The starting design was an 84-residue helical minibinder set against a DUF655 domain-containing protein from a Candidatus Bathyarchaeota archaeon. All structures and outcomes described here were predicted by a structural model and, though plausible, have not been verified by experiment.

Target sequence, possibly one domain of the protein: MLMKYQKTYEDYGYILNILPYPSRRAPKMVQLVGNTVEIIGEKYFTLLEAVLKKNISVTVGERVALSRGPESKIAFVTGRLSYHELSGPAQAELPEIIEKIVADNEKEFVEFFNKSQPISPRMHALELIPGVGKKYMLSILRERSISPFKSFKDVKERTGIPDPVKLLTKRILEELMEENPKYRLFVKG

Starting binder: MKEKLKEIKEKLLSEEDNEKFYKLLENTIKTANIEEFKYLVKEFKKLPSSERADSALFFFEKAVEVGVSKEESLDEKLKKIAKQ

In silico complex, binder last:
């Protein structure tokens, strides 16, 4: 396999907004081609701008394939976006769509609670989750040493954390909104 | 001819900067003839999906489909590609 400069490739993403034209930041040759969409990738939370295939319609919140193929609705990705480059409507959709991605990928996120490690001598990766301070972090470590968490419900019941899905969503949003976060737990695109 | 096209392929696939990528792609569209586009289509179709491979392949396939000519300006070629 050829080494590529793109370390994180999204196979699927969710439509955040549909635009009648590409952004003004898009390359000129892309501006001629047609209707665009703003997308968040489901694996690395990569923010993307892409061109739809002709005569294809999509809806906000729809899951779409990003790899090429005859059933793909996306012709090609035109570029990666920062949070601040997203349209206002796309920014407004992010909380609900990220929450859906987190909820739909429970096993991967529960594995974060089970396997996360210290990131420095004074900070555990768990403490980067909003509302999870040292007390909750120690509770998570104690409970997972007894047995691994099996679900978000299990995390909540054994540690008292009041809504793991919403707290994870908030962390992902923070990572997207900050230009250069010191630590990237989830946003790796 | 093949050495030139192979180098263009490698540069397009390895370019991290989106502006530089599309500039290289524009230059390729400006200078290539139809046989060179057909070769590039074959080479890019072999690749697994990626943002760079898929973007380049879109334009190369359209160039073949609409039959761009070396005598056409870049703007004329891009307008033909966009109509499809």
């Amino acid at each position: 396999m050829l080494m590529k400069y793109q370390k994180t490739y999204e196979d699927y993403g969710y439509i955040l907004n549909i635009l009648p034209y590409p952004s003004r930041r898009a390359p000129k040759m892309v501006q001629l081609v047609g209707n665009t969409v703003e997308i968040i990738g489901e694996k690395y939370f990569t923010l993307l701008e892409a061109v739809l295939k002709k005569n294809i319609s999509v809806t906000v919140g729809e899951r779409v394939a990003l790899s090429r193929g005859p059933e793909s609705k996306i012709a090609f990705v035109t570029g990666r976006l920062s949070y601040h480059e997203l349209s206002g409507p796309a920014q407004a959709e992010l909380p609900e769509i990220i929450e859906k991605i987190v909820a739909d990928n429970e096993k991967e996120f529960v594995e974060f609670f089970n396997k996360s490690q210290p990131i420095s001598p004074r900070m555990h990766a768990l403490e980067l989750i909003p509302g999870v301070g040292k007390k909750y972090m120690l509770s998570i470590l104690r409970e997972r040493s007894i047995s691994p968490f099996k679900s978000f419900k299990d995390v909540k019941e054994r540690t008292g954390i009041p809504d793991p899905v919403k707290l994870l969503t908030k962390r992902i949003l923070e990572e997207l909104m900050e230009e250069n976060p010191k630590y990237r737990l989830f946003v790796k695109g | 001819m093949k050495e030139k096209l192979k180098e263009i392929k490698e540069k397009l696939l390895s370019e991290e900067d989106n502006e530089k990528f599309y500039k290289l792609l524009e230059n390729t569209i400006k200078t290539a003839n139809i046989e060179e586009f057909k070769y590039l289509v074959k080479e890019f179709k072999k690749l697994p999906s990626s943002e760079r491979a898929d973007s380049a392949l879109f334009f190369f396939e359209k160039a073949v489909e609409v039959g761009v000519s070396k005598e056409e300006s870049l703007d004329e070629k891009l307008k033909k590609i966009a109509k499809q």

The binder's fourth helix supplied the centre of the interface. Its Phe58 and Phe59 covered a hydrophobic patch formed by the target's helical Met29 and Val33 and strand residues Ala75 and Phe76. From the second helix, binder Tyr22 lay against target Pro27, Met29 and Val30. Around this core, binder Glu51 and Asp54 formed salt bridges with target Arg80 and Arg68, respectively, while binder Asn18, Ser49 and Ser55 hydrogen-bonded to the target's backbone. This design was the first parent sequence, and a variant replaced its parent only by improving on it.

The first variant, L13I+L78M+Q84A, was predicted to be harmless but brought no gain. Methionine at binder position 78, in the fifth helix, rested on target Met29 as leucine had, one nonpolar chain standing in for another. The other two positions only grazed the target before and after.

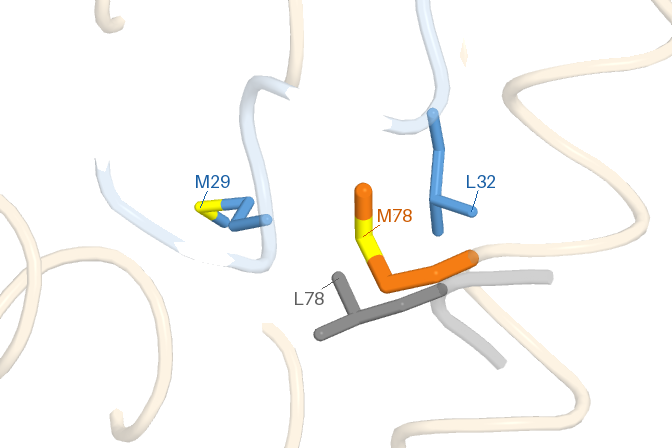
L78M is shown near target Met29 and Leu32, with the old side chain gray, the new one orange and target residues blue. Each close-up shows one of several predicted models, with close polar atoms joined by dashes; only those that persist from model to model count as bonds in the text.

For S49Y+E51Y+S73T, the predicted effect was neutral. Binder Tyr51 gave up the salt bridge to target Arg80 but reached target Leu48 and hydrogen-bonded to the backbone of target Glu10. In the preceding loop, binder Tyr49 leaned on target Tyr9, losing serine's contact with target Ser67 and its bond to the Arg68 backbone. Gains and losses may have cancelled.

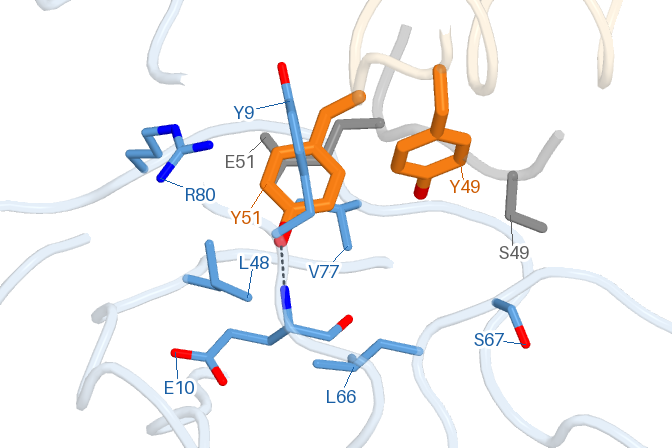
E51Y and S49Y are shown with target Tyr9, Glu10, Leu48, Ser67 and Arg80.

E51Y+A53R+S73T was predicted to be helpful and became the parent sequence. Binder Tyr51 made the same contacts as in the previous variant, and Thr73 stayed off the interface. Binder Arg53 sat near target Arg68, an unpromising pairing of like charges, but binder Glu61 gained a salt bridge to that arginine and binder Asp54 a hydrogen bond to target Tyr9. The advantage over the previous variant could have come from keeping Ser49, adding Arg53, or both.

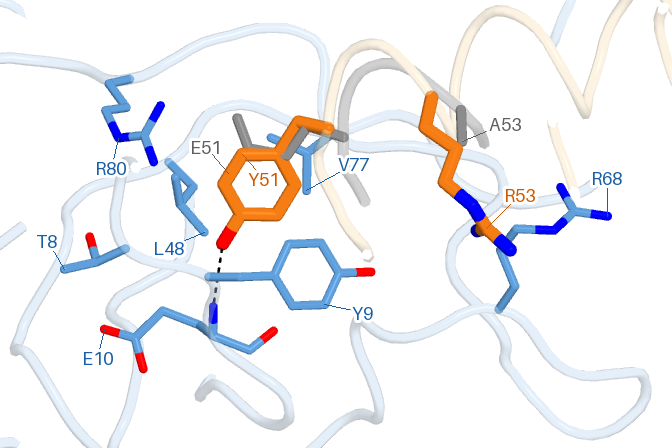
E51Y and A53R are shown with target Tyr9, Glu10, Leu48, Arg68 and Arg80.

S49Y+S55A+K79E had a strongly negative predicted effect, and the binder could no longer be placed reliably. In the parent, binder Ser49 touched target Tyr9, binder Ser55 bonded to the backbone of target Val77, and binder Lys79 had no lasting contact. The edits added bulk, removed a hydroxyl and reversed a charge, but none could be blamed individually.

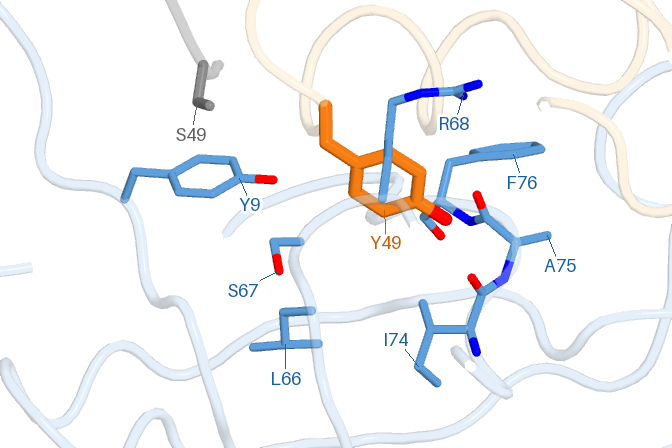
S49Y is laid onto the parent's pose beside target Tyr9, Leu66, Ser67 and Arg68.

N18T+Y51P+L57I was predicted to be very harmful. Binder Thr18 lost asparagine's bond to the backbone of target Thr78. Binder Pro51 touched only target Val77 and Gly79, and the nearby binder Asp54 let go of target Tyr9, so this edge of the interface probably loosened. Binder Ile57 kept leucine's contact with target Arg68.

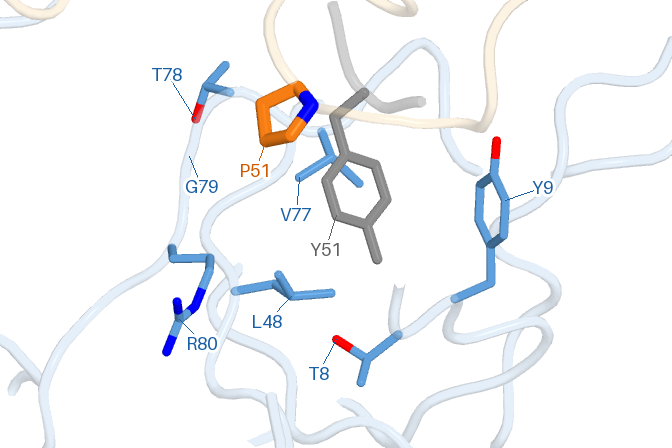
Y51P is shown with target Tyr9, Leu48, Val77, Gly79 and Arg80.

The pair L13F+F59I came out as harmless in the prediction, leaving the parent sequence in place. The smaller Ile59 of the binder held target Met29 but no longer reached Val33 or Phe76, while binder Tyr22 shifted its contacts toward target Arg25 and Ala26, perhaps compensating. Binder position 13 had no steady partner with either side chain.

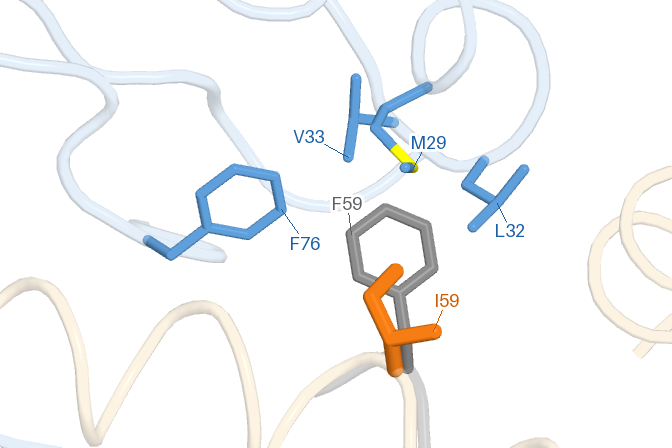
F59I is shown with target Met29, Leu32, Val33 and Phe76.

With I29A+R53E+D54E, the predicted effect was strongly negative, and no dependable arrangement of the complex emerged. Removing the like-charge pairing with target Arg68 thus did not guarantee a gain. Lengthening binder Asp54 may have spoiled its fit between target Tyr9 and Arg68, or shrinking binder Ile29, which only brushed target Met29, may have weakened the binder's own packing.

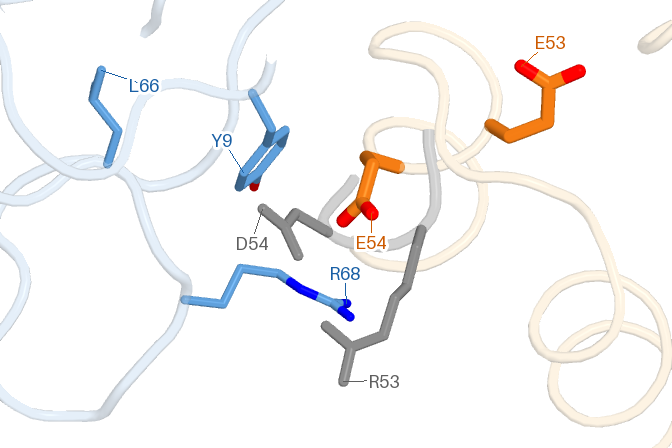
D54E and R53E are shown with target Tyr9, Leu66 and Arg68.

S14D+S49G+S55D was predicted to be severely harmful and left the binder's position uncertain. Binder Ser55 had sat against target Phe76 and the Val77 backbone, where a carboxylate would probably be costly to bury. Glycine may also have made the binder's loop too flexible, whereas binder Ser14 had no stable contact to lose.

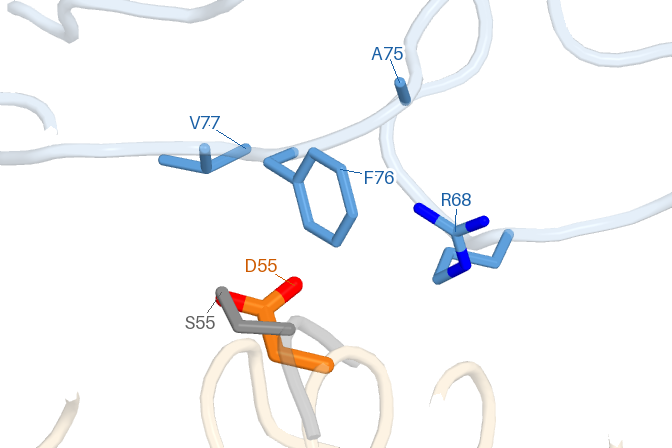
S55D is shown with target Arg68, Ala75, Phe76 and Val77.

L13R+Y51T produced a large negative predicted effect. Binder Arg13 merely skimmed target Tyr5. Binder Thr51 retained target Val77 but lost the target's Tyr9, Leu48, Arg80 and Glu10 backbone. As with proline, a short side chain seemed unable to span this site.

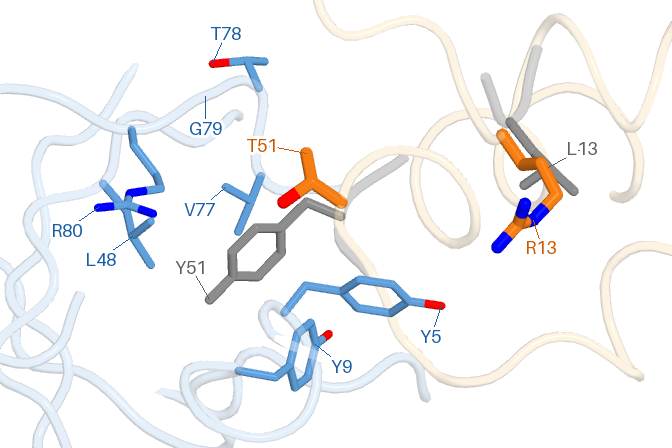
Y51T and L13R are shown with target Tyr5, Tyr9, Leu48, Val77 and Arg80.

E19F+S55P+L57I was predicted to be harmless, without displacing the parent. Binder Phe19 found no partner on the target, and binder Ile57 again lay along target Arg68. Binder Pro55 stayed against target Phe76 without the hydrogen bond to Val77, suggesting that this bond was dispensable.

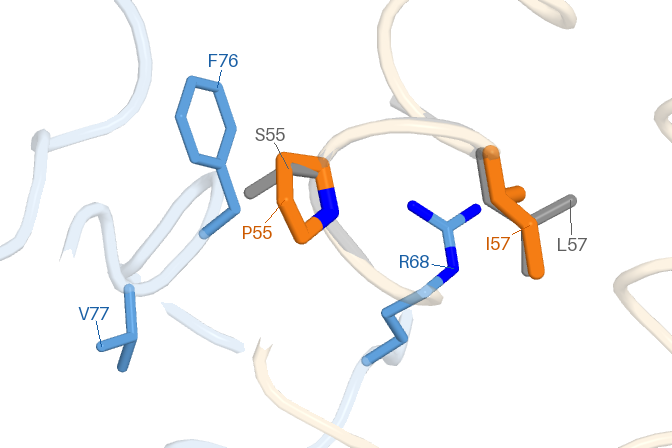
S55P and L57I are shown with target Arg68, Phe76 and Val77.

The predicted effect of Y22F+S49Y+K79E was negative. Binder Phe22 kept tyrosine's contacts and added target Phe76 and Thr78, binder Tyr49 remained on target Tyr9, and binder Glu79 met target Leu32. These contacts did not readily explain the decline, although S49Y and K79E had now appeared together in two unfavorable variants.

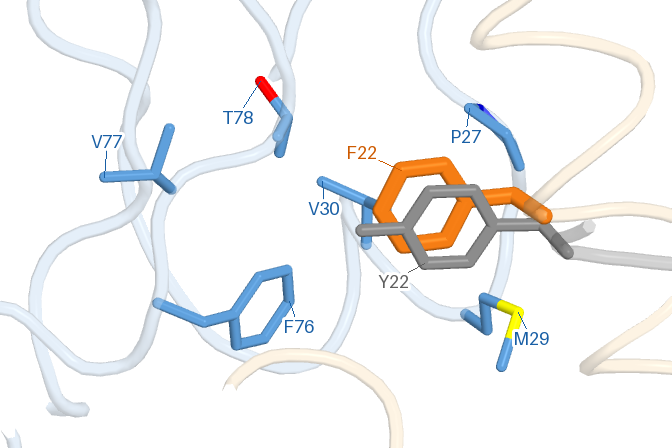
Y22F is shown with target Pro27, Met29, Val30, Phe76 and Thr78.

E26Q+D75E was predicted to be harmful. Binder Gln26 slipped off target Met29, and binder Glu75 settled against that methionine in place of aspartate's salt bridge to target Lys28. The whole binder shifted, drawing its Tyr22 and Leu25 away from Met29 as well. Even conservative edits at the rim could apparently disturb the hydrophobic centre.

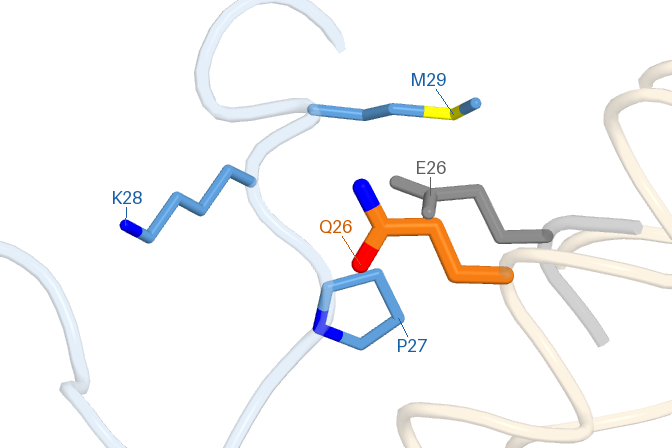
E26Q is shown with target Pro27, Lys28 and Met29.

S55A+Q84N had a positive predicted effect, and both edits entered the parent sequence. Binder Ala55 gave up the bond to target Val77 but stayed on Phe76, which binder Tyr22 now also reached. The binder's terminal Asn84 hardly met target Lys54, just like glutamine. A small, helix-favoring nonpolar residue beside an aromatic ring was a plausible explanation, though S55A was never tested alone.

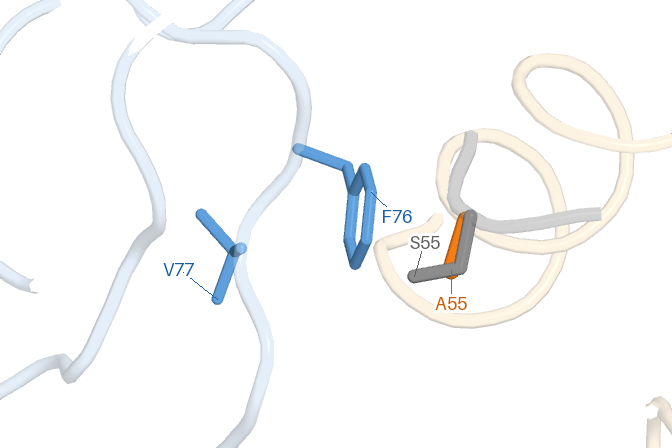
S55A is shown with target Phe76 and Val77.

N18T+Y22F+Y51E was predicted to be helpful and was carried forward as the parent sequence. This time binder Thr18 kept the backbone bond to target Thr78 and also nestled against that residue, as did binder Phe22. Binder Glu51 traded tyrosine's broader packing for the restored salt bridge with target Arg80 and hydrogen bonds to target Gln6. Binder Arg52 gained a bond to the Thr78 backbone too. N18T and Y22F had each appeared in an unfavorable variant, so the gain could be assigned only to the combination.

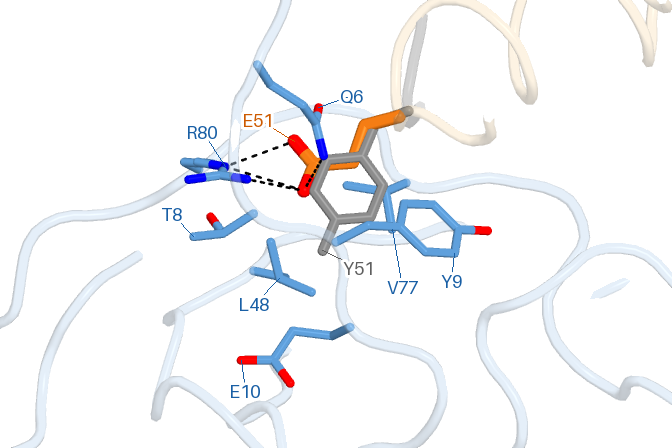
Y51E is shown with target Gln6, Tyr9, Leu48, Val77 and Arg80.

For S49F+F58M+F59Y, the predicted effect was strongly negative, with no trustworthy placement of the binder. The edits altered both central phenylalanines, which had covered target Met29, Val33, Ala75 and Phe76. Losing one ring and adding a hydroxyl to the other may have suited this nonpolar patch poorly, though bulk at binder position 49 could also have contributed.

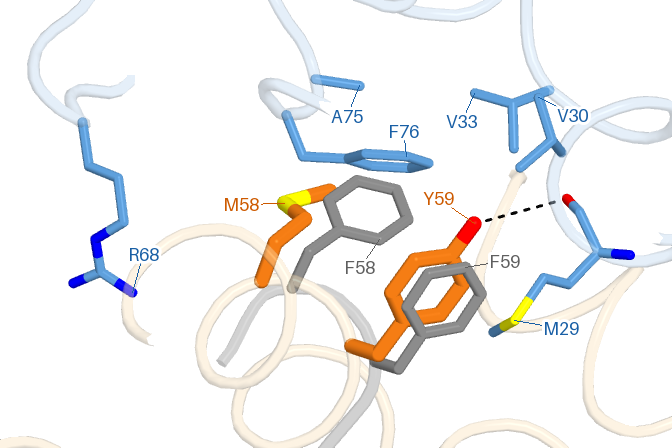
F59Y and F58M are shown with target Met29, Val33, Ala75 and Phe76.

The best design was the one reached through N18T+Y22F+Y51E, and it was predicted to be far better than the start, with a confidently modelled interface. Its net edits were N18T+Y22F+A53R+S55A+S73T+Q84N, position 51 having returned to glutamate.

Final binder: MKEKLKEIKEKLLSEEDTEKFFKLLENTIKTANIEEFKYLVKEFKKLPSSERRDAALFFFEKAVEVGVSKEETLDEKLKKIAKN

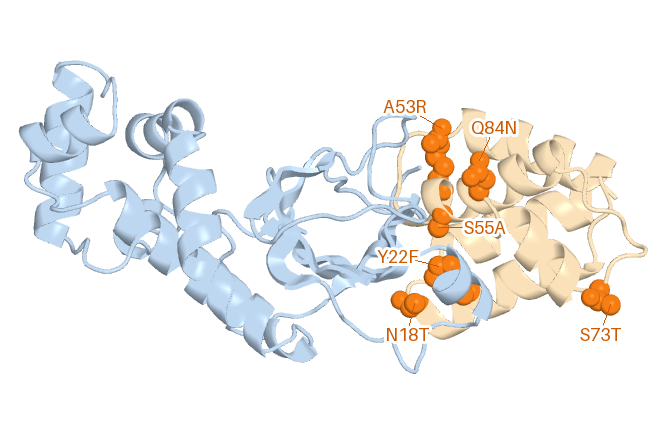
The final complex is shown with the target pale blue, the binder pale orange and side chains that differ from the start as orange spheres.

Overall, the predictions favored a nonpolar cover for target Met29, Val30, Val33 and Phe76, supplied by binder Phe22, Phe58 and Phe59 with support from Leu25 and Leu78. Isoleucine was tolerated at binder position 59 and methionine at 78. Position 55 suited a small uncharged residue such as alanine, and position 51 a side chain long enough to reach target Arg80, either glutamate or tyrosine. At the rim, the favored design paired binder Thr18 and Arg52 with the backbone of target Thr78, and binder Asp54, Glu61 and Asp75 with target Tyr9, Arg68 and Lys28, respectively.

Because edits always came in groups, the cautions remained inferences. The predictions argued against short residues at binder position 51, a charge at 55, changing both central phenylalanines together, and disturbing Glu26, Asp54 or Asp75. They also favored keeping binder Ser49, since no variant that replaced it improved on its parent.